# Designing a minibinder against a bacterial DUF1330 domain

The target was a bacterial DUF1330 domain-containing protein, and the starting design was a helical minibinder of 74 residues. All structures and effects on binding described here are a prediction model's best guesses, not measurements.

Target: MKKKKAIVIISATFRPQGMHTPEFKEYSRRSNANGKAHGGKVLQKFKVLKNLGGGALPHMVMVVEYPSLEHAESTFNSKEYKAILPLRDAALSDVNILTTESINK

Starting design: MPEMTEEEREERERELEEKITEVGDKLIDKGAPEELMSVVIDYWMLLIDDDSGEDVVEIIEELLEALEELLEKA

Modelled complex:
Amino acid sequence: MKKKKAIVIISATFRPQGMHTPEFKEYSRRSNANGKAHGGKVLQKFKVLKNLGGGALPHMVMVVEYPSLEHAESTFNSKEYKAILPLRDAALSDVNILTTESINK
Amino acid sequence: MPEMTEEEREERERELEEKITEVGDKLIDKGAPEELMSVVIDYWMLLIDDDSGEDVVEIIEELLEALEELLEKA
Repeated sequence: MKKKKAIVIISATFRPQGMHTPEFKEYSRRSNANGKAHGGKVLQKFKVLKNLGGGALPHMVMVVEYPSLEHAESTFNSKEYKAILPLRDAALSDVNILTTESINK
Repeated sequence: MPEMTEEEREERERELEEKITEVGDKLIDKGAPEELMSVVIDYWMLLIDDDSGEDVVEIIEELLEALEELLEKA
């Protein structure tokens, strides 16, 4: 059976004091390296302007493609990713890492 | 062209990060957190998407310059 590529949608919200600190810089660098090591390719990055629905307002959204769902899960379950969680927690108040499946054919 | 050693790069990076923290704190104190966030995102996202091996120190220097300009306007 041929594996389908997986799309991961990531949103994040800065802590007010975390957005200009070295913890976010280091988290970003190591998170990107970990993603690449597991086959991840950043397709798009977005700066969020508004939530017109009135709910939570993330500051950033990223779209990342992996060769399979297994690769995506491996990325965020890795020892390397777990090691940078304290950096993430210092810089970001909220993070969503959403694995998705396309509805269309 | 003269190049920095790895130790010199790491030390410079630390110096820049201290300065960025100080300027960022001042921008928050002056009530400009949205402007701070906008500038920070532009530069930090370069680190995420950089497959070219772009110089991290240069990116951080550009961030500091952008923040200092923002602080002067605030």

The binder's second helix made most of the contacts. Its Met37, Ile41 and Met45 lay on a hydrophobic strand surface formed by the target's Phe14, Met60 and Met62, while its Asp42 and Asp49 paired with the target's Lys47 and Lys45. The first helix ran along the target loop from Gln17 to Thr21. The target's Lys25, on a helix just beyond that loop, met all three binder helices.

Each variant was built on the best design so far, the incumbent, and compared with it.

## The second helix and its neighbors

The first variant was V40T+I48E. Val40 had packed on the target's Met19 and His20, and Ile48 on its Ser28 and Met62, with a backbone hydrogen bond to its Asn32. The pair was predicted to impair binding, and no reliable pose emerged. Both edits put polar groups into hydrophobic contacts, probably at a cost in shed water.

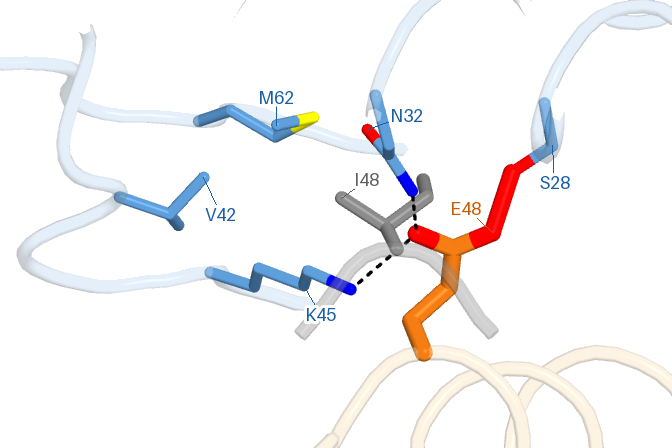
Binder edit I48E near the target's Ser28, Asn32 and Met62, with the old side chain gray, the new one orange and target residues blue. These views use one predicted model apiece and draw its polar contacts as dashes; the description keeps to bonds found in a majority of the models.

In T21V+I28V+I41V, Thr21 had only grazed the target's His20, Thr21 and Pro22. Ile28 had rested on the target's Gln17, and Ile41 on its Phe14, Lys47 and Met60. Predicted binding was essentially unchanged, so the starting design stayed. Val21 and Val28 made the same contacts as before, Val41 lost the target's Met60, and Asp42 gained packing on its Lys47. Valine keeps isoleucine's branched, nonpolar character, which may explain the tolerance.

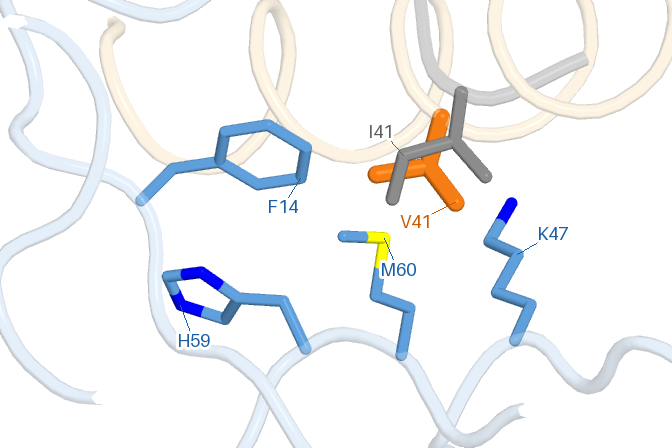
I41V beside the target's Phe14, Lys47, His59 and Met60.

L46Y+I48L changed Leu46, which had brushed the target's Lys45, and Ile48, which had lain against its Ser28 and Met62. This variant was predicted to destabilize the complex. Its placement was uncertain, leaving no contacts to show whether the bulky tyrosine or the reshaped side chain at 48 was responsible.

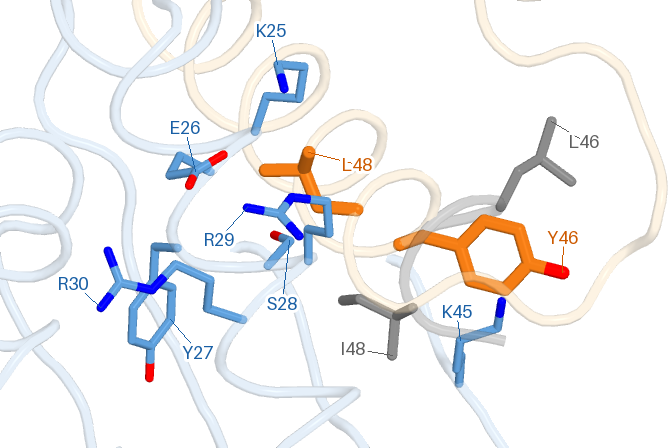
I48L and L46Y, overlaid on the incumbent's pose, near the target's Lys25, Ser28, Arg29 and Lys45.

Next came E17R+I41M. Glu17 had packed on the target's Pro22 and Lys25 and formed a salt bridge with that lysine, while Ile41 had sat on the strand surface. Binding was predicted to be impaired, with no dependable pose. Arginine would face a like charge, and flexible methionine might fit less snugly than isoleucine.

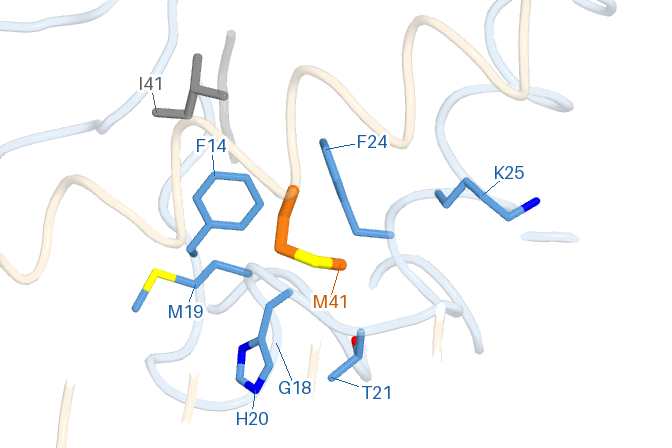
I41M, overlaid on the incumbent's pose, with the target's Phe14, Met19, His20 and Phe24.

## Around the His20 loop

I20L+S38A replaced Ile20, which had leaned on the target's His20, and Ser38, which had hydrogen-bonded to its Lys47 through both side chain and backbone. The edits were predicted to destabilize the complex, and the binder found no clear position. Alanine cannot make the side-chain bond, although leucine's different branching may also have mattered.

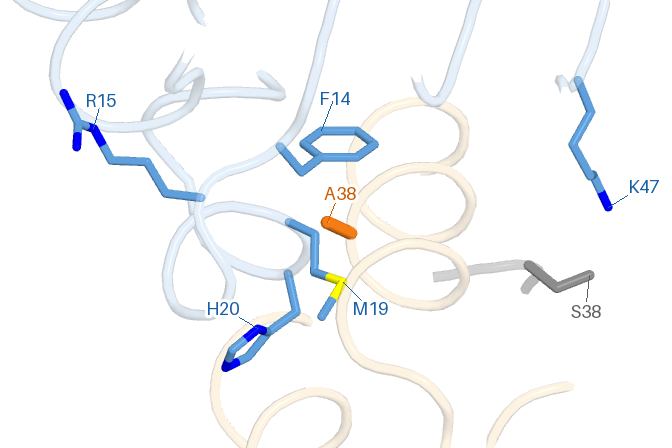
S38A, overlaid on the incumbent's pose, near the target's Phe14 and Lys47.

Both residues altered in I20S+V40L had packed against the target's His20, and Val40 against its Met19 as well. The prediction was for impaired binding, without a trustworthy pose. Serine would remove nonpolar cover from one side of the histidine, while leucine might crowd the other.

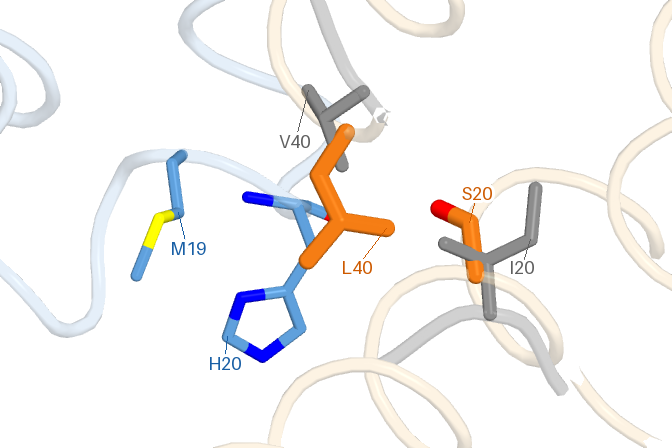
V40L and I20S, overlaid on the incumbent's pose, around the target's Met19 and His20.

D25H+L36V+D49S involved Asp25, hydrogen-bonded to the target's His20; Leu36, packed on its Met19 and His20; and Asp49, salt-bridged to its Lys45. The complex was predicted to be about as stable as before, and the incumbent was retained. His25 now lay on the target's Met19, while Val36 and Ser49 made only glancing contact.

The binder also shifted. Its Tyr43 reached the target's Thr21, and its Trp44 packed on the target's His20 and hydrogen-bonded to that threonine. These gains perhaps offset the losses, which included Glu13's salt bridge and packing by Glu17 and Ile20.

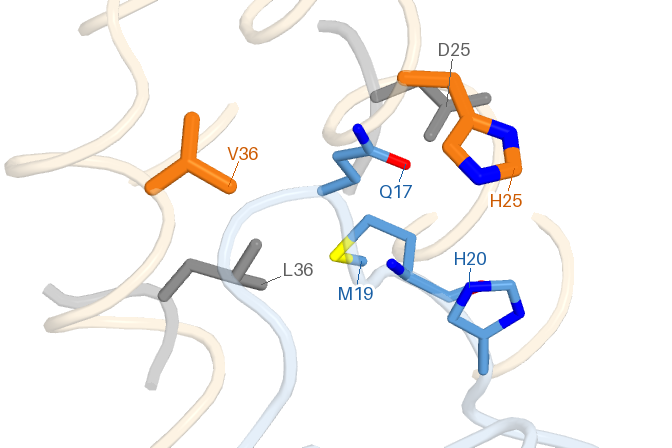
D25H and L36V beside the target's Gln17, Met19 and His20.

## Along the first helix

E13Y+I28T took out Glu13, a salt-bridge partner of the target's Lys25, and Ile28, which had covered its Gln17. This combination was predicted to impair binding and could not be placed with confidence. Lost charge pairing is one plausible cause, and a polar hydroxyl at position 28, where valine had been tolerated, is another.

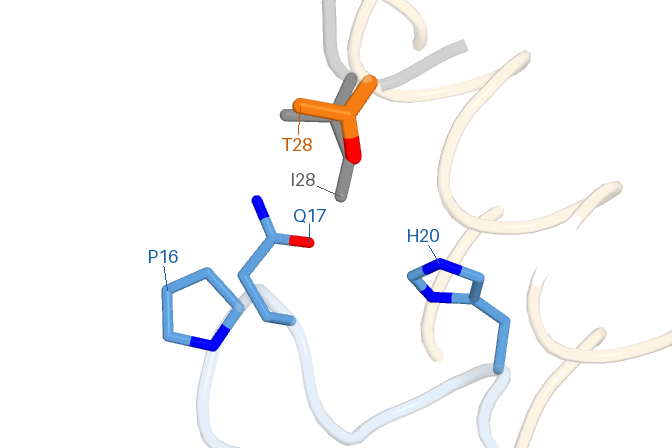
I28T, overlaid on the incumbent's pose, near the target's Pro16, Gln17 and His20.

In E17L+M45F, the outgoing Glu17 had paired with the target's Lys25. Met45 had packed on the target's Lys45, Met60 and Met62 and made a backbone hydrogen bond to that lysine. A destabilized complex was predicted, its geometry unresolved. Leucine cannot form a salt bridge, and a rigid phenyl ring may not fit where methionine could bend.

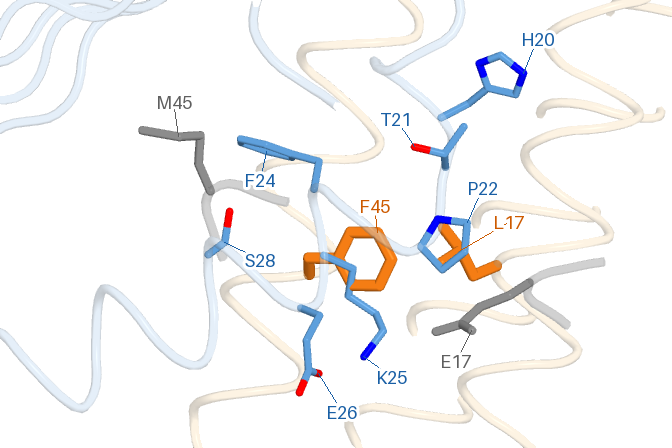
M45F and E17L, overlaid on the incumbent's pose, with the target's Pro22, Phe24, Lys25 and Ser28.

G24Q+I28Q put glutamines in place of Gly24, which had skimmed the target's His20, and Ile28, which had lain on its Gln17. These edits were predicted to impair binding and gave no convincing pose. Glycine may leave room that the target loop needs, and glutamine at 28 would give up a nonpolar contact.

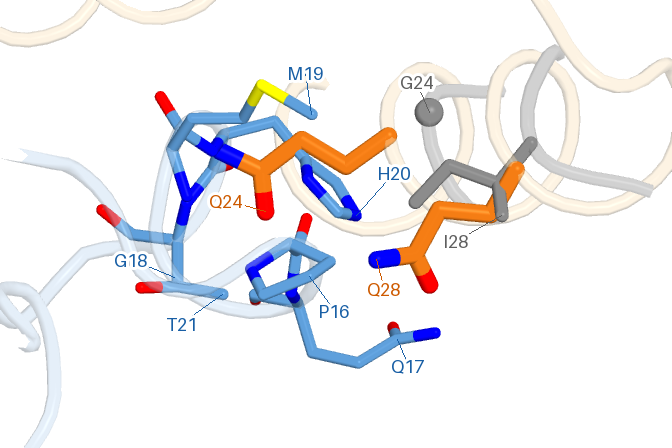
I28Q and G24Q, overlaid on the incumbent's pose, along the target loop from Pro16 to Thr21.

E17D+T21V shortened Glu17, which had contacted the target's Pro22 and Lys25, and replaced Thr21, in light contact with the loop. The pair was predicted to improve binding greatly and became the incumbent. Asp17 kept the salt bridge and the proline contact but no longer packed on the lysine. Val21 still touched only lightly, and farther away Asp50 gained packing on the target's Lys36.

These small changes hardly explain so large a gain. Since T21V had appeared in a neutral variant, a shorter acid that holds the charge pair with less flexibility is an attractive explanation, but neither edit was tested alone.

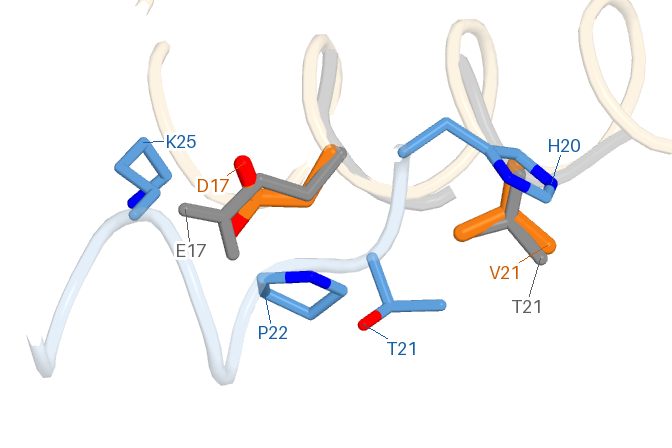
E17D and T21V facing the target's His20, Thr21, Pro22 and Lys25.

## Around Phe24, Lys25 and the strand surface

P33T+W44Y+M45V followed. In the new incumbent, Pro33 had just reached the target's Met19. Trp44 had packed on the target's Phe14, Phe24 and Lys25 and hydrogen-bonded to its Met19 backbone. Met45 had rested on the target's Lys45 and Met60. Together the edits were predicted to stabilize the complex, and all were carried forward.

Thr33 remained peripheral, Tyr44 kept the target's Phe24 and Lys25, and Val45 kept both packing and a backbone bond to its Lys45. Ile28 picked up the target's Gln17, but Glu13, Ile41 and Ile48 each lost some packing. Smaller side chains may have let the helix seat more comfortably, though the contacts do not establish this.

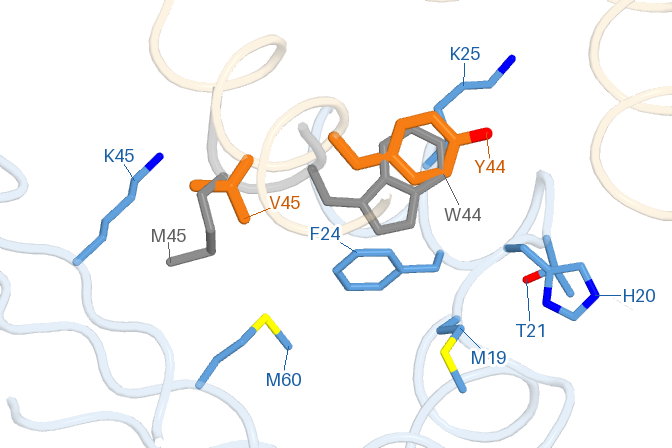
W44Y and M45V among the target's Met19, Phe24, Lys25, Lys45 and Met60.

E13K+I41G altered Glu13, still paired with the target's Lys25, and Ile41, still on its Phe14, Lys47 and Met60. The variant was predicted to impair binding severely, and no credible pose remained. Lysine would turn attraction into repulsion, while glycine would leave a hydrophobic cavity and could loosen the helix.

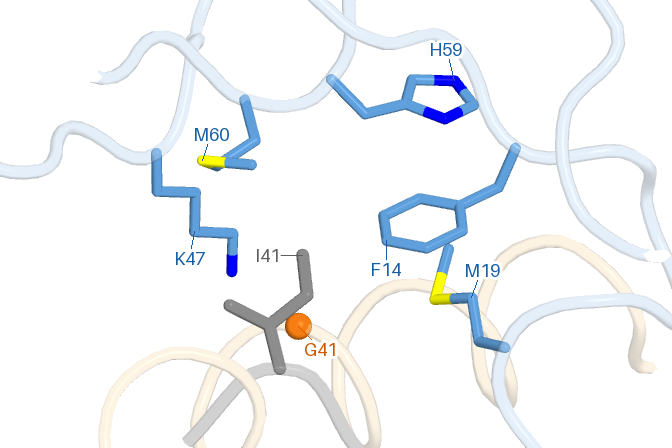
I41G with the target's Phe14, Lys47, His59 and Met60.

Before I48L+I60D, Ile48 had come to rest on the target's Arg29, and Ile60, in the third helix, had packed on its Lys25. Binding was predicted to improve, making this variant the incumbent. Leu48 reached both the target's Lys25 and Arg29, Asp60 added a salt bridge to that lysine while retaining its packing, and Asp49 gained a hydrogen bond to the target's Asn32. The extra charge pair is a likely contributor. I48L had earlier been part of an unfavorable variant, so its effect there may have been masked by L46Y or depended on the surrounding residues.

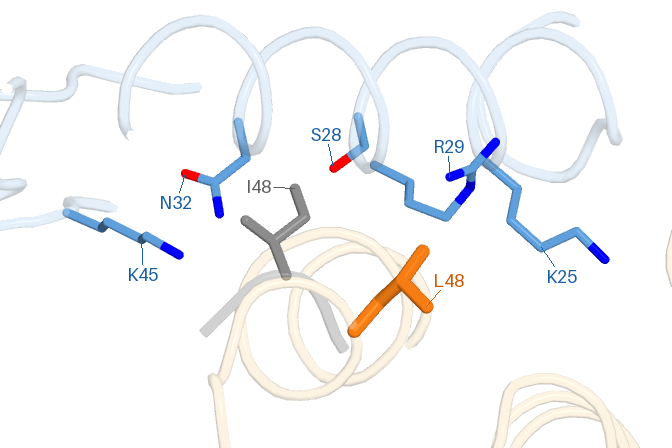
I48L near the target's Lys25, Ser28, Arg29 and Asn32.

## The ends of the second helix and the loop beside it

E35Q+D49G changed Glu35, which had no persistent target contact, and Asp49, which had a salt bridge to the target's Lys45, a hydrogen bond to its Asn32 and a backbone bond to its Lys36. This pair was predicted to destabilize the complex strongly.

Gln35 stayed clear of the target, and Gly49 made only a backbone bond to its Asn32. New contacts from Glu13 and Leu47 to the target helix came with lost backbone bonds from Asp25 and Tyr44, and Ile41 left the target's Met60. Serine at 49 had been tolerated in an earlier, shifted pose, so the aspartate may have mattered more in this arrangement, or glycine's flexibility added to the cost.

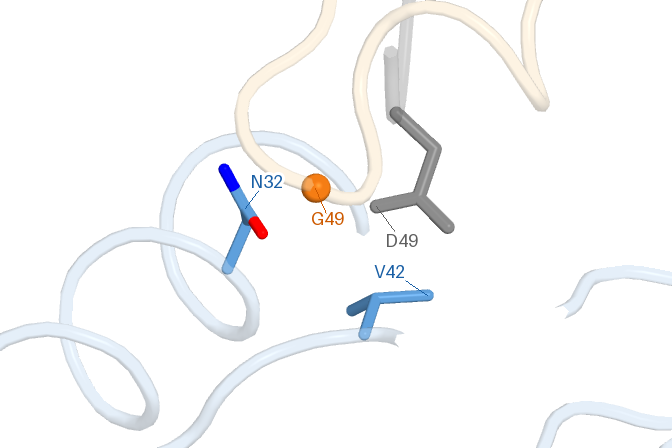
D49G near the target's Asn32 and Val42, with the old binder overlaid on the new pose.

I20R+G24H replaced Ile20, packed against the target's His20, and Gly24, which only skirted it. A large impairment of binding was predicted, with no well-defined pose. Both larger, polar side chains probably crowded the loop, and arginine would add positive charge near the target's Lys25.

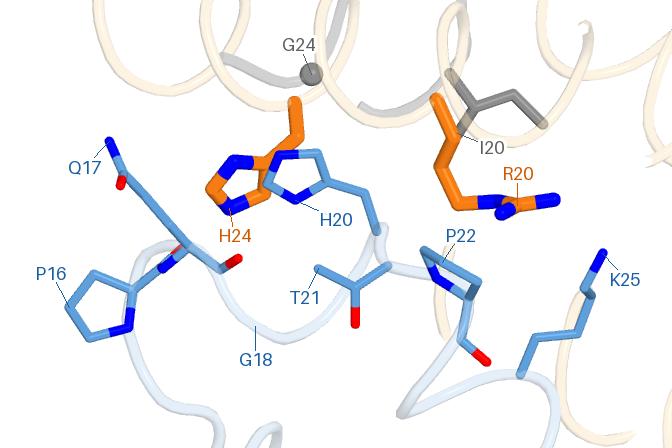
G24H and I20R, overlaid on the incumbent's pose, near the target's Gln17, His20, Pro22 and Lys25.

In M37I+L48Q, Met37 had packed on the target's Phe14, Met19 and His59, and Leu48 on its Lys25 and Arg29. The complex was predicted to be heavily destabilized. Ile37 kept the same partners, whereas Gln48 traded its packing for a hydrogen bond to the target's Ser28, and Asp25 lost its backbone bond to the target's His20. This suggests that position 48 needed nonpolar bulk against the stems of the basic side chains, though a subtler misfit of Ile37 remains possible.

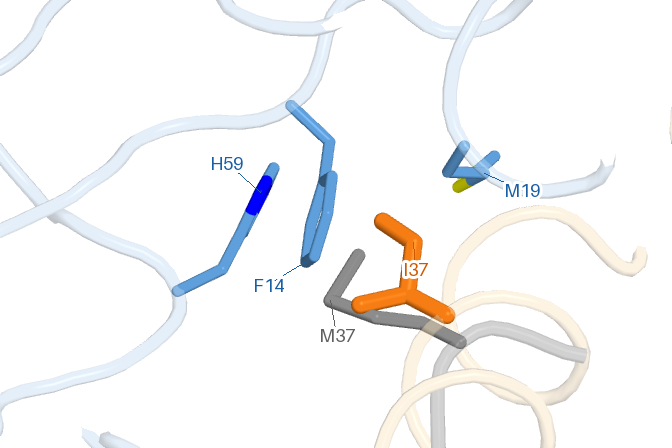
M37I against the target's Phe14, Met19 and His59.

## What the target wants from a binder

The best design was the starting sequence with E17D+T21V+P33T+W44Y+M45V+I48L+I60D. It had a confidently modelled interface and was predicted to bind far better than the start.

Final design: MPEMTEEEREERERELDEKIVEVGDKLIDKGATEELMSVVIDYYVLLLDDDSGEDVVEIDEELLEALEELLEKA

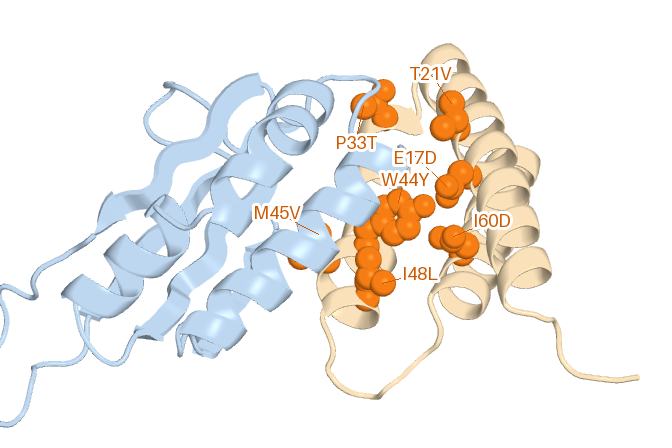
The whole final complex, with the target pale blue, the binder pale orange and side chains that differ from the start as orange spheres.

Because edits always came in groups, the preferences at single positions are inferences. The predictions favored a hydrophobic center of moderate bulk: binder Met37, Ile41 and Val45 on the strand surface around the target's Phe14 and Met60, Tyr44 against its Phe24 and Lys25, and Leu48 along its Lys25 and Arg29. At the target's Met19 and His20, they favored close nonpolar packing from Ile20, Val21, Leu36 and Val40, with Asp25 hydrogen-bonding and Gly24 leaving room.

Around that center, the predictions favored acids facing the target's lysines: Glu13, Asp17 and Asp60 for Lys25, Asp42 with Ser38 for Lys47, and Asp49 for Lys45. They argued against losing the negative charge at binder positions 13 and 17, adding bulk at 24, placing polar side chains at 20, 28, 40 or 48, and introducing glycine at 41 or 49.